Nanobody design against an EfeO-type cupredoxin-like domain from Sulfitobacter

The nanobody covered a patch of strands and neighbouring loops on an EfeO-type cupredoxin-like domain-containing protein from Sulfitobacter. This surface combined small and hydrophobic residues with several acidic side chains. All structures and binding effects described here were computed, and none were measured.

Target sequence: MLSSYRKSAGALALALSVCAASAMAENRNVLIVDGAYFPALSHVQPGDQVVFTNNATGSHTITGEGDAWTSDAIPVNGSYTLDITAETPTTFSGQTLEEPAFEGAISFD

Starting nanobody: QVQLQESGGGLVQAGGSLRLSCAVSGITASELVVYWYRQAPGKQRELVAIINPRGAYVYADSAKGRFTISRDNTKNTVYLQMDNLKPEDTAVYYCNAFRKASDYWGQGTQVTVSS

Residues are numbered sequentially along each chain, not by an antibody scheme. In the starting model, binder Y35 in CDR1 hydrogen-bonded to the backbone of target Y37 and lay against target F38 and A40. The binder's framework residues Y37 and L47 also met target F38. CDR2 reached target V33, G35, E99 and P100, while binder F98 in CDR3 rested among target A40, L41, E103, G104 and A105.

Every replacement below was in the binder. Each variant was built from and compared with the template, meaning the best design up to that point.

Variant 1. D103E, in CDR3, greatly improved predicted binding. Both the aspartate and the glutamate lay against target L41, and elsewhere binder N52 gained a hydrogen bond to the backbone of target G35. Glutamate has the same charge and one more methylene group, which may have offered the leucine more nonpolar surface while holding the carboxylate further away. The contacts did not fully explain so large an effect. D103E entered the template.

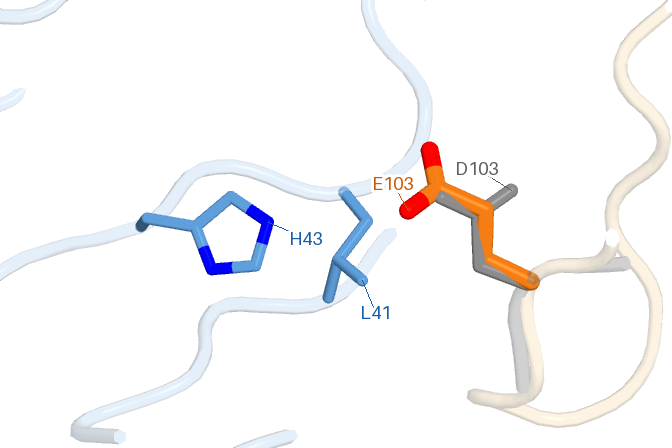
Binder D103E is shown near target L41 and H43, with the old side chain in gray, the new one in orange and target residues in blue. These views use one predicted model apiece and draw its polar contacts as dashes; the discussion ignores those that don't recur across predictions.

Variant 2. V33S in CDR1 and R54L in CDR2 together were expected to reduce affinity sharply. In the template, binder V33 had only grazed target A36, and binder R54 had rested against target P100. The variant could not be placed reliably on the target, so its contacts were unknown. One replacement removed a small hydrophobic group and the other removed a positive charge near an acidic loop, but their effects could not be separated. Neither was kept.

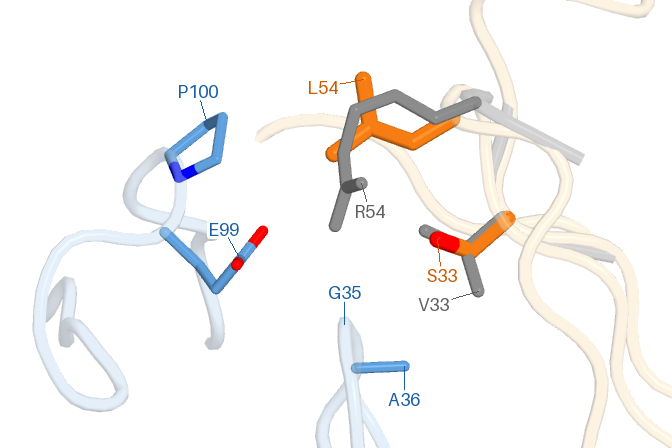
Binder R54L and V33S are shown near target G35, A36, E99 and P100, with the variant laid onto the earlier design's pose.

Variant 3. With V34T in CDR1 and R54Y in CDR2, predicted binding was essentially unchanged. Binder position 34 had no consistent contact with the target as either valine or threonine. The tyrosine at 54 took over the arginine's contact with target P100, suggesting that an aromatic ring could serve there without a positive charge. The template stayed as it was.

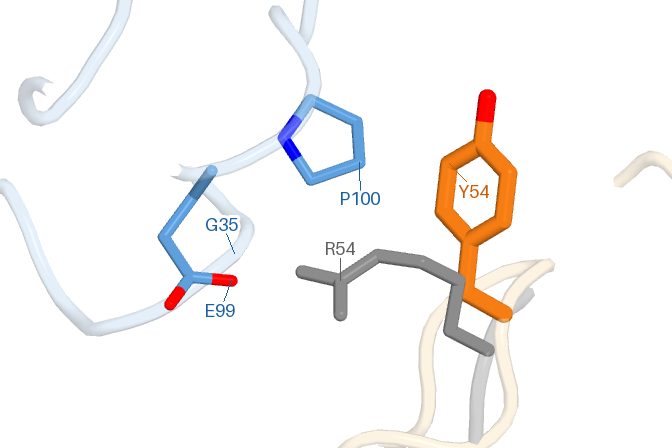
Binder R54Y is shown near target G35, E99 and P100.

Variant 4. A56R, in CDR2, was expected to enhance affinity. The alanine had made no lasting contact with the target. The arginine lay along target D34 and formed salt bridges with both D34 and E99, two loop residues far apart in the target sequence. Its length and broad, positively charged guanidinium group probably suited it to spanning the two carboxylates. A56R was carried forward.

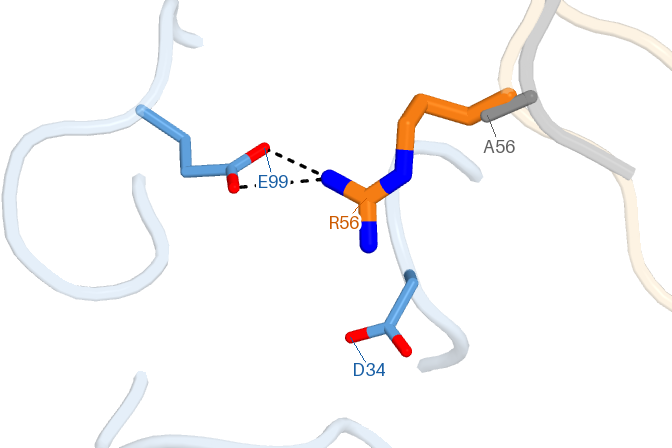
Binder A56R is shown near target D34 and E99.

Variant 5. F98Y, in CDR3, greatly reduced predicted binding. The phenylalanine had fitted against target A40, L41, E103, G104 and A105, whereas the tyrosine variant had no dependable binding pose. The only chemical difference was a hydroxyl at the tip of the ring. A plausible reading was that this largely nonpolar site had neither room nor a hydrogen-bonding partner for it. The template retained F98.

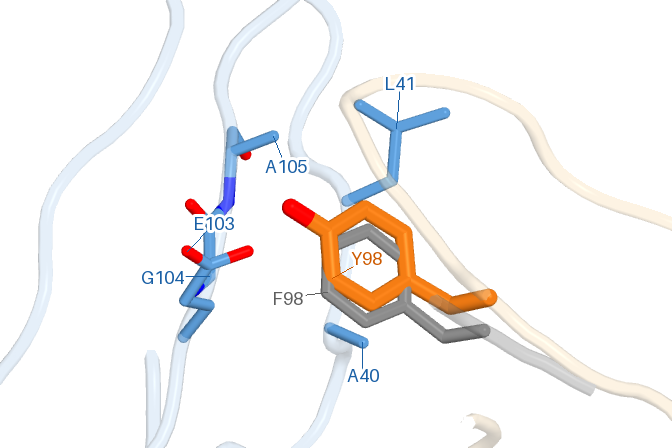
Binder F98Y is shown with target A40, L41, E103, G104 and A105.

Variant 6. For N52L in CDR2 combined with A101Y in CDR3, predicted binding was much reduced. The leucine stayed against target G35 but could not make the asparagine's hydrogen bond to that residue's backbone. Binder A101 had lightly brushed target T91, E103 and A105, and the tyrosine made fuller contact with T91, E103 and G104. The pair thus fared badly despite closer packing by CDR3. Either larger side chain might have strained the fit, and both were dropped.

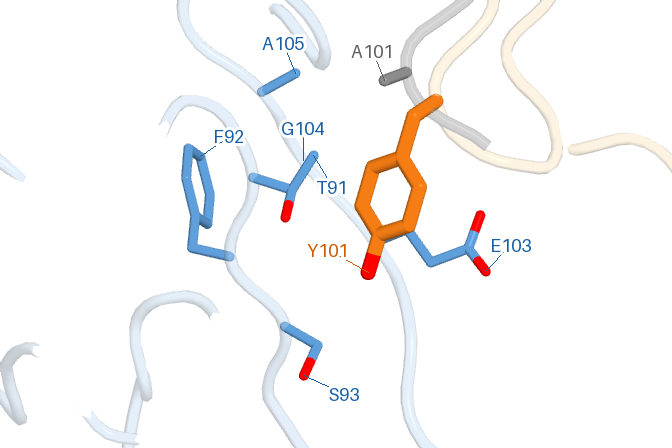
Binder A101Y is shown near target T91, F92, S93, E103, G104 and A105.

Variant 7. E31L in CDR1 and R54Y in CDR2 together improved predicted binding. Neither glutamate nor leucine at binder position 31 touched the target consistently, and the tyrosine again replaced the arginine against target P100. The contacts therefore offered no clear explanation. Removing a negative charge could have helped near an acidic surface. However, R54Y now had a different partner and a different template than in variant 3, so the gain could not be assigned to E31L alone. Both replacements joined the template.

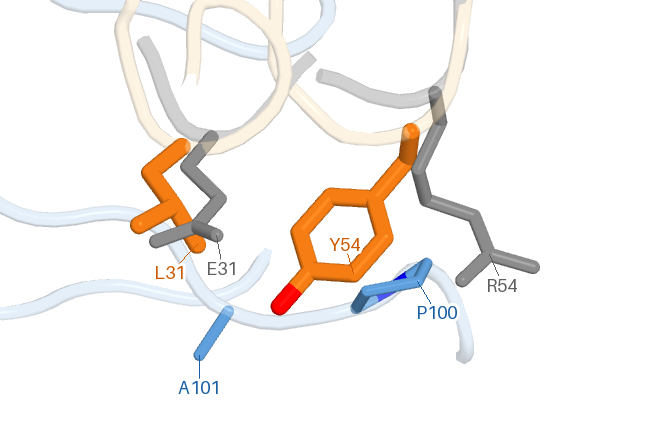
Binder R54Y and E31L are shown with target P100 and A101.

Variant 8. Y54W and Y57R, both in CDR2, were expected to enhance affinity. The tyrosine at 54 had met only target P100, while the tryptophan extended across target P100, A101 and F102. A broad indole ring is well suited to such a run of nonpolar side chains. Binder position 57 made no stable contact before or after. The wider packing was the visible change, although the added positive charge might also have contributed. Both replacements were carried forward.

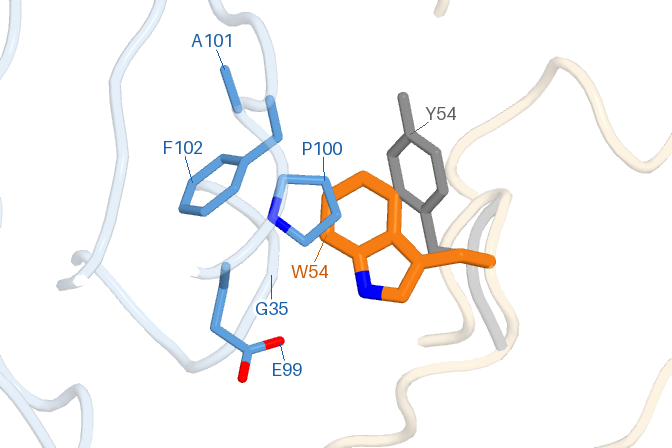
Binder Y54W is shown near target G35, E99, P100, A101 and F102.

Variant 9. R56Y, in CDR2, reduced predicted binding. The tyrosine lay against target E99, but the arginine's salt bridges to D34 and E99 were gone, as was its packing along D34. Nearby, binder I50 lost contact with target A36, binder W54 with target F102, and binder V58 with target D34. Together with variant 4, this suggested that the acidic pair favored a positive charge over bulk alone, and that the arginine helped seat the rest of CDR2. R56 stayed in the template.

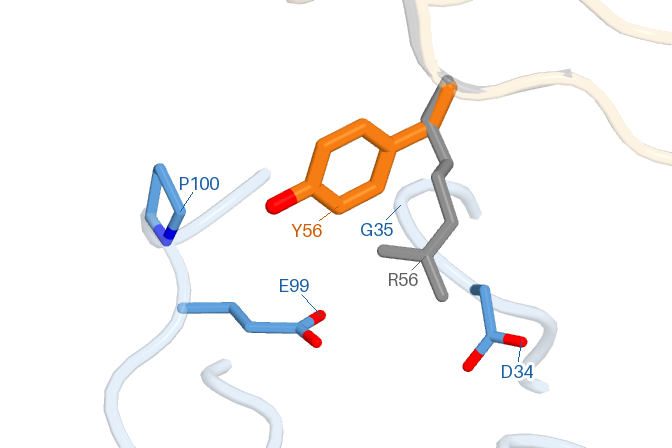
Binder R56Y is shown near target D34, G35, E99 and P100, with the old binder laid onto the new pose.

Variant 10. The CDR2 pair I50E and N52L was expected to reduce affinity greatly. In the template, binder I50 had touched target A36, and binder N52 had sat against target G35 and hydrogen-bonded to its backbone. The model gave no trustworthy placement for the variant. A carboxylate beside the nonpolar A36 would probably have been unfavorable, but N52L had also been part of variant 6 and might have accounted for the loss. Neither replacement was adopted.

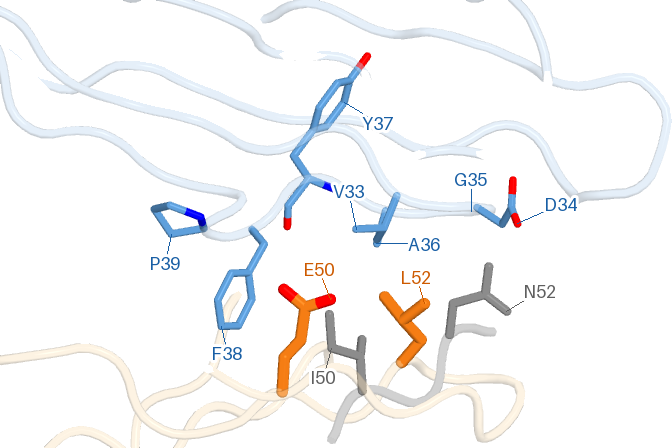
Binder I50E and N52L are shown with target V33, D34, G35, A36, Y37, F38 and P39.

Variant 11. With N52K alone, in CDR2, predicted binding was greatly reduced. The lysine preserved both the packing and the backbone hydrogen bond at target G35, and it added a salt bridge to target E99. However, binder I50, W54 and V58 lost their respective contacts with target A36, F102 and D34. The long side chain may have displaced the surrounding loop, at a cost that the extra salt bridge did not offset. The template kept N52.

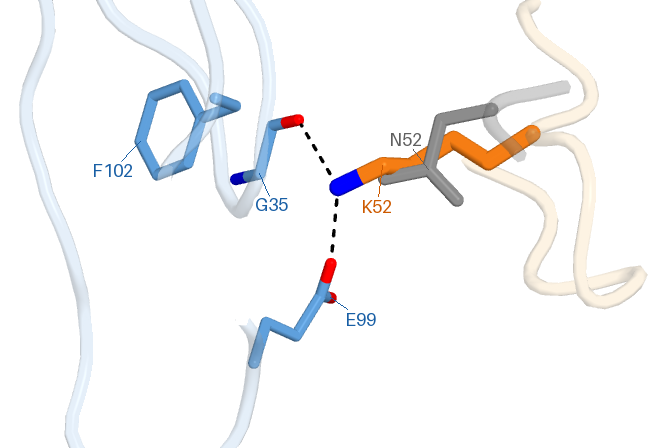
Binder N52K is shown near target G35, E99 and F102.

Variant 12. N52S in CDR2 and K100N in CDR3 left predicted binding about the same. The serine remained against target G35 without the hydrogen bond. Binder K100 had made only marginal contact with target E103, and the new asparagine formed a backbone hydrogen bond with it. Packing between binder Y35 and target Y37 was lost, along with that between binder I50 and target A36. Set beside the leucine and lysine variants, this suggested that compactness at 52 mattered more than the hydrogen bond, though K100N might have masked a loss. The template was not changed.

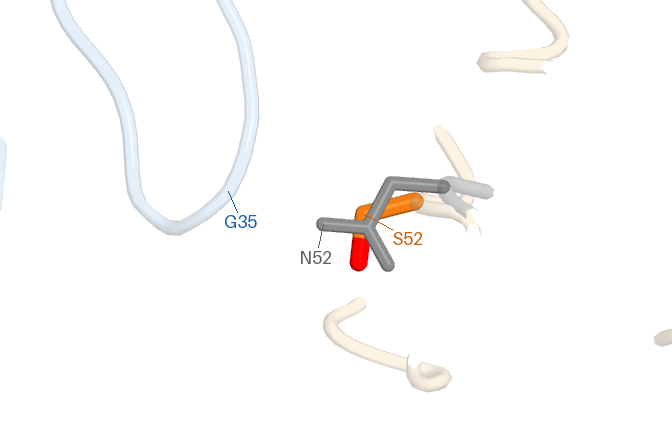
Binder N52S is shown beside target G35.

Variant 13. F98W, in CDR3, was expected to reduce affinity by a wide margin. The tryptophan kept the phenylalanine's contacts with target A40, E103 and G104 but not those with L41 and A105. Binder Y35 also stopped packing against target Y37, and binder I50 against target A36. Those two contacts had disappeared without evident cost in variant 12, which pointed to the fit at 98 itself. As with tyrosine, a larger and more polar aromatic seemed a poor match for this site. F98 was retained.

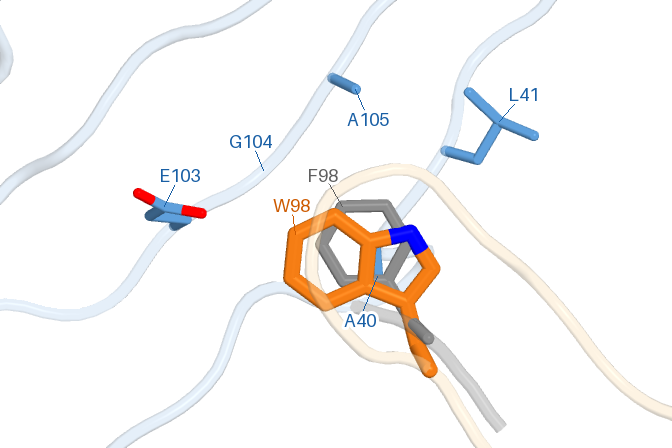
Binder F98W is shown with target A40, L41, E103, G104 and A105.

Variant 14. Y35W in CDR1, paired with R56K in CDR2, sharply reduced predicted binding. The tryptophan still met target F38 and A40 but lost the tyrosine's packing and backbone hydrogen bond with target Y37. The lysine still lay along target D34, yet formed a salt bridge only with E99. Binder W54 gained a contact with target G35. Each replacement had preserved the general character of its side chain while giving up a specific polar interaction, so either or both could have been responsible. Both were discarded.

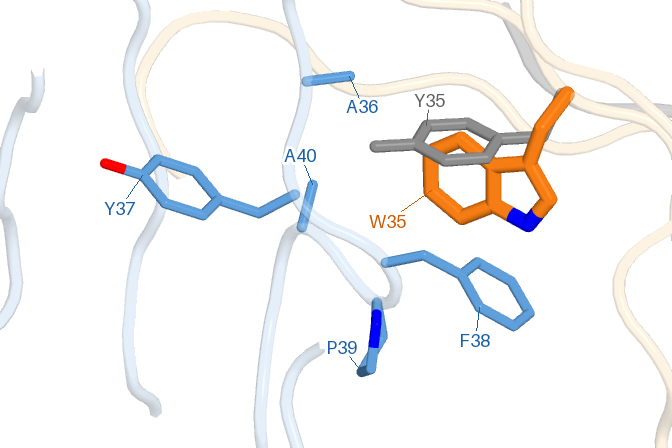
Binder Y35W is shown near target A36, Y37, F38, P39 and A40.

Variant 15. Predicted binding was roughly unchanged by V58N in CDR2 and K100R in CDR3. The valine had lain against target V33 and D34. The asparagine kept the V33 contact and hydrogen-bonded to the backbone of D34. The arginine at 100 turned a faint contact with target E103 into a backbone hydrogen bond, while binder I50 lost touch with target A36. The new hydrogen bonds brought no net gain, perhaps because they replaced similar bonds to water. Neither replacement was carried forward.

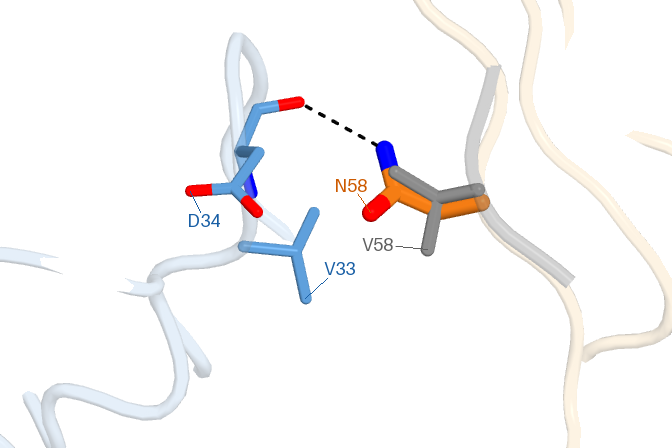
Binder V58N is shown near target V33 and D34.

Variant 16. E103Q, in CDR3, made no appreciable difference to predicted binding. The glutamine rested against target L41 just as the glutamate had. Because the two have nearly the same shape, the result suggested that the benefit in variant 1 came from side-chain length and did not require a negative charge. The binder kept E103.

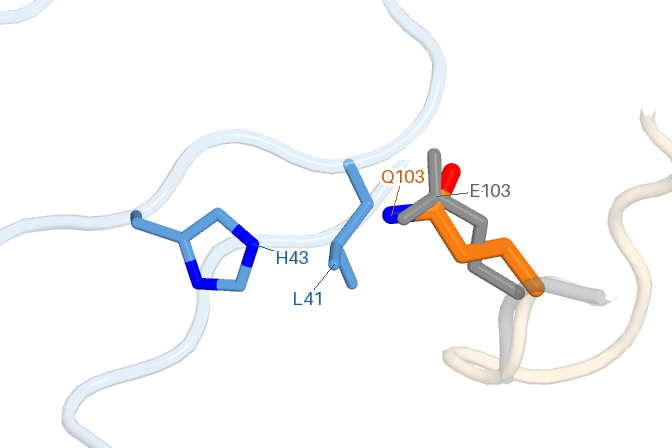
Binder E103Q is shown near target L41 and H43.

The best design overall was variant 8, which differed from the start by E31L, R54W, A56R, Y57R and D103E. Its interface was modelled with confidence, and its predicted binding was greatly improved over that of the starting nanobody.

Final nanobody: QVQLQESGGGLVQAGGSLRLSCAVSGITASLLVVYWYRQAPGKQRELVAIINPWGRRVYADSAKGRFTISRDNTKNTVYLQMDNLKPEDTAVYYCNAFRKASEYWGQGTQVTVSS

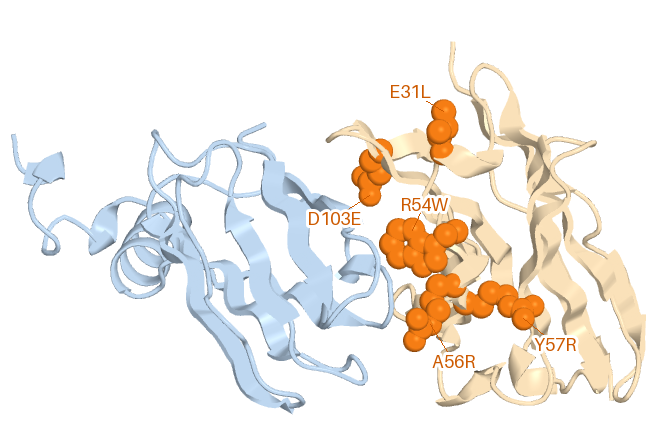
The whole final complex is shown with the target in pale blue, the binder in pale orange and the side chains that differ from the start as orange spheres.

Against this target, the predictions favored a closely fitted nonpolar center. Binder position 98 was best as phenylalanine against target A40, L41 and E103 to A105, and both tyrosine and tryptophan were costly there. Binder Y35 supplied packing and a hydrogen bond at target Y37, and its replacement by tryptophan fared badly in the one pair tested. The binder's framework Y37 and L47 covered target F38 but were never varied. Beside target L41, binder position 103 favored the length of glutamate or glutamine over aspartate.

In CDR2, the predictions favored arginine at 56 to bridge target D34 and E99, and a compact polar residue at 52 against target G35. The best design also had a broad aromatic at 54 over target P100 to F102, although that tryptophan, like binder L31 and R57, was never tested alone. Binder positions 58 and 100 appeared more tolerant. The changes the predictions argued against were enlarging the side chain at 52 or 98 and giving up the double salt bridge at 56, with less certain warnings against an acid at 50, tyrosine at 101 and the combination of V33S with R54L.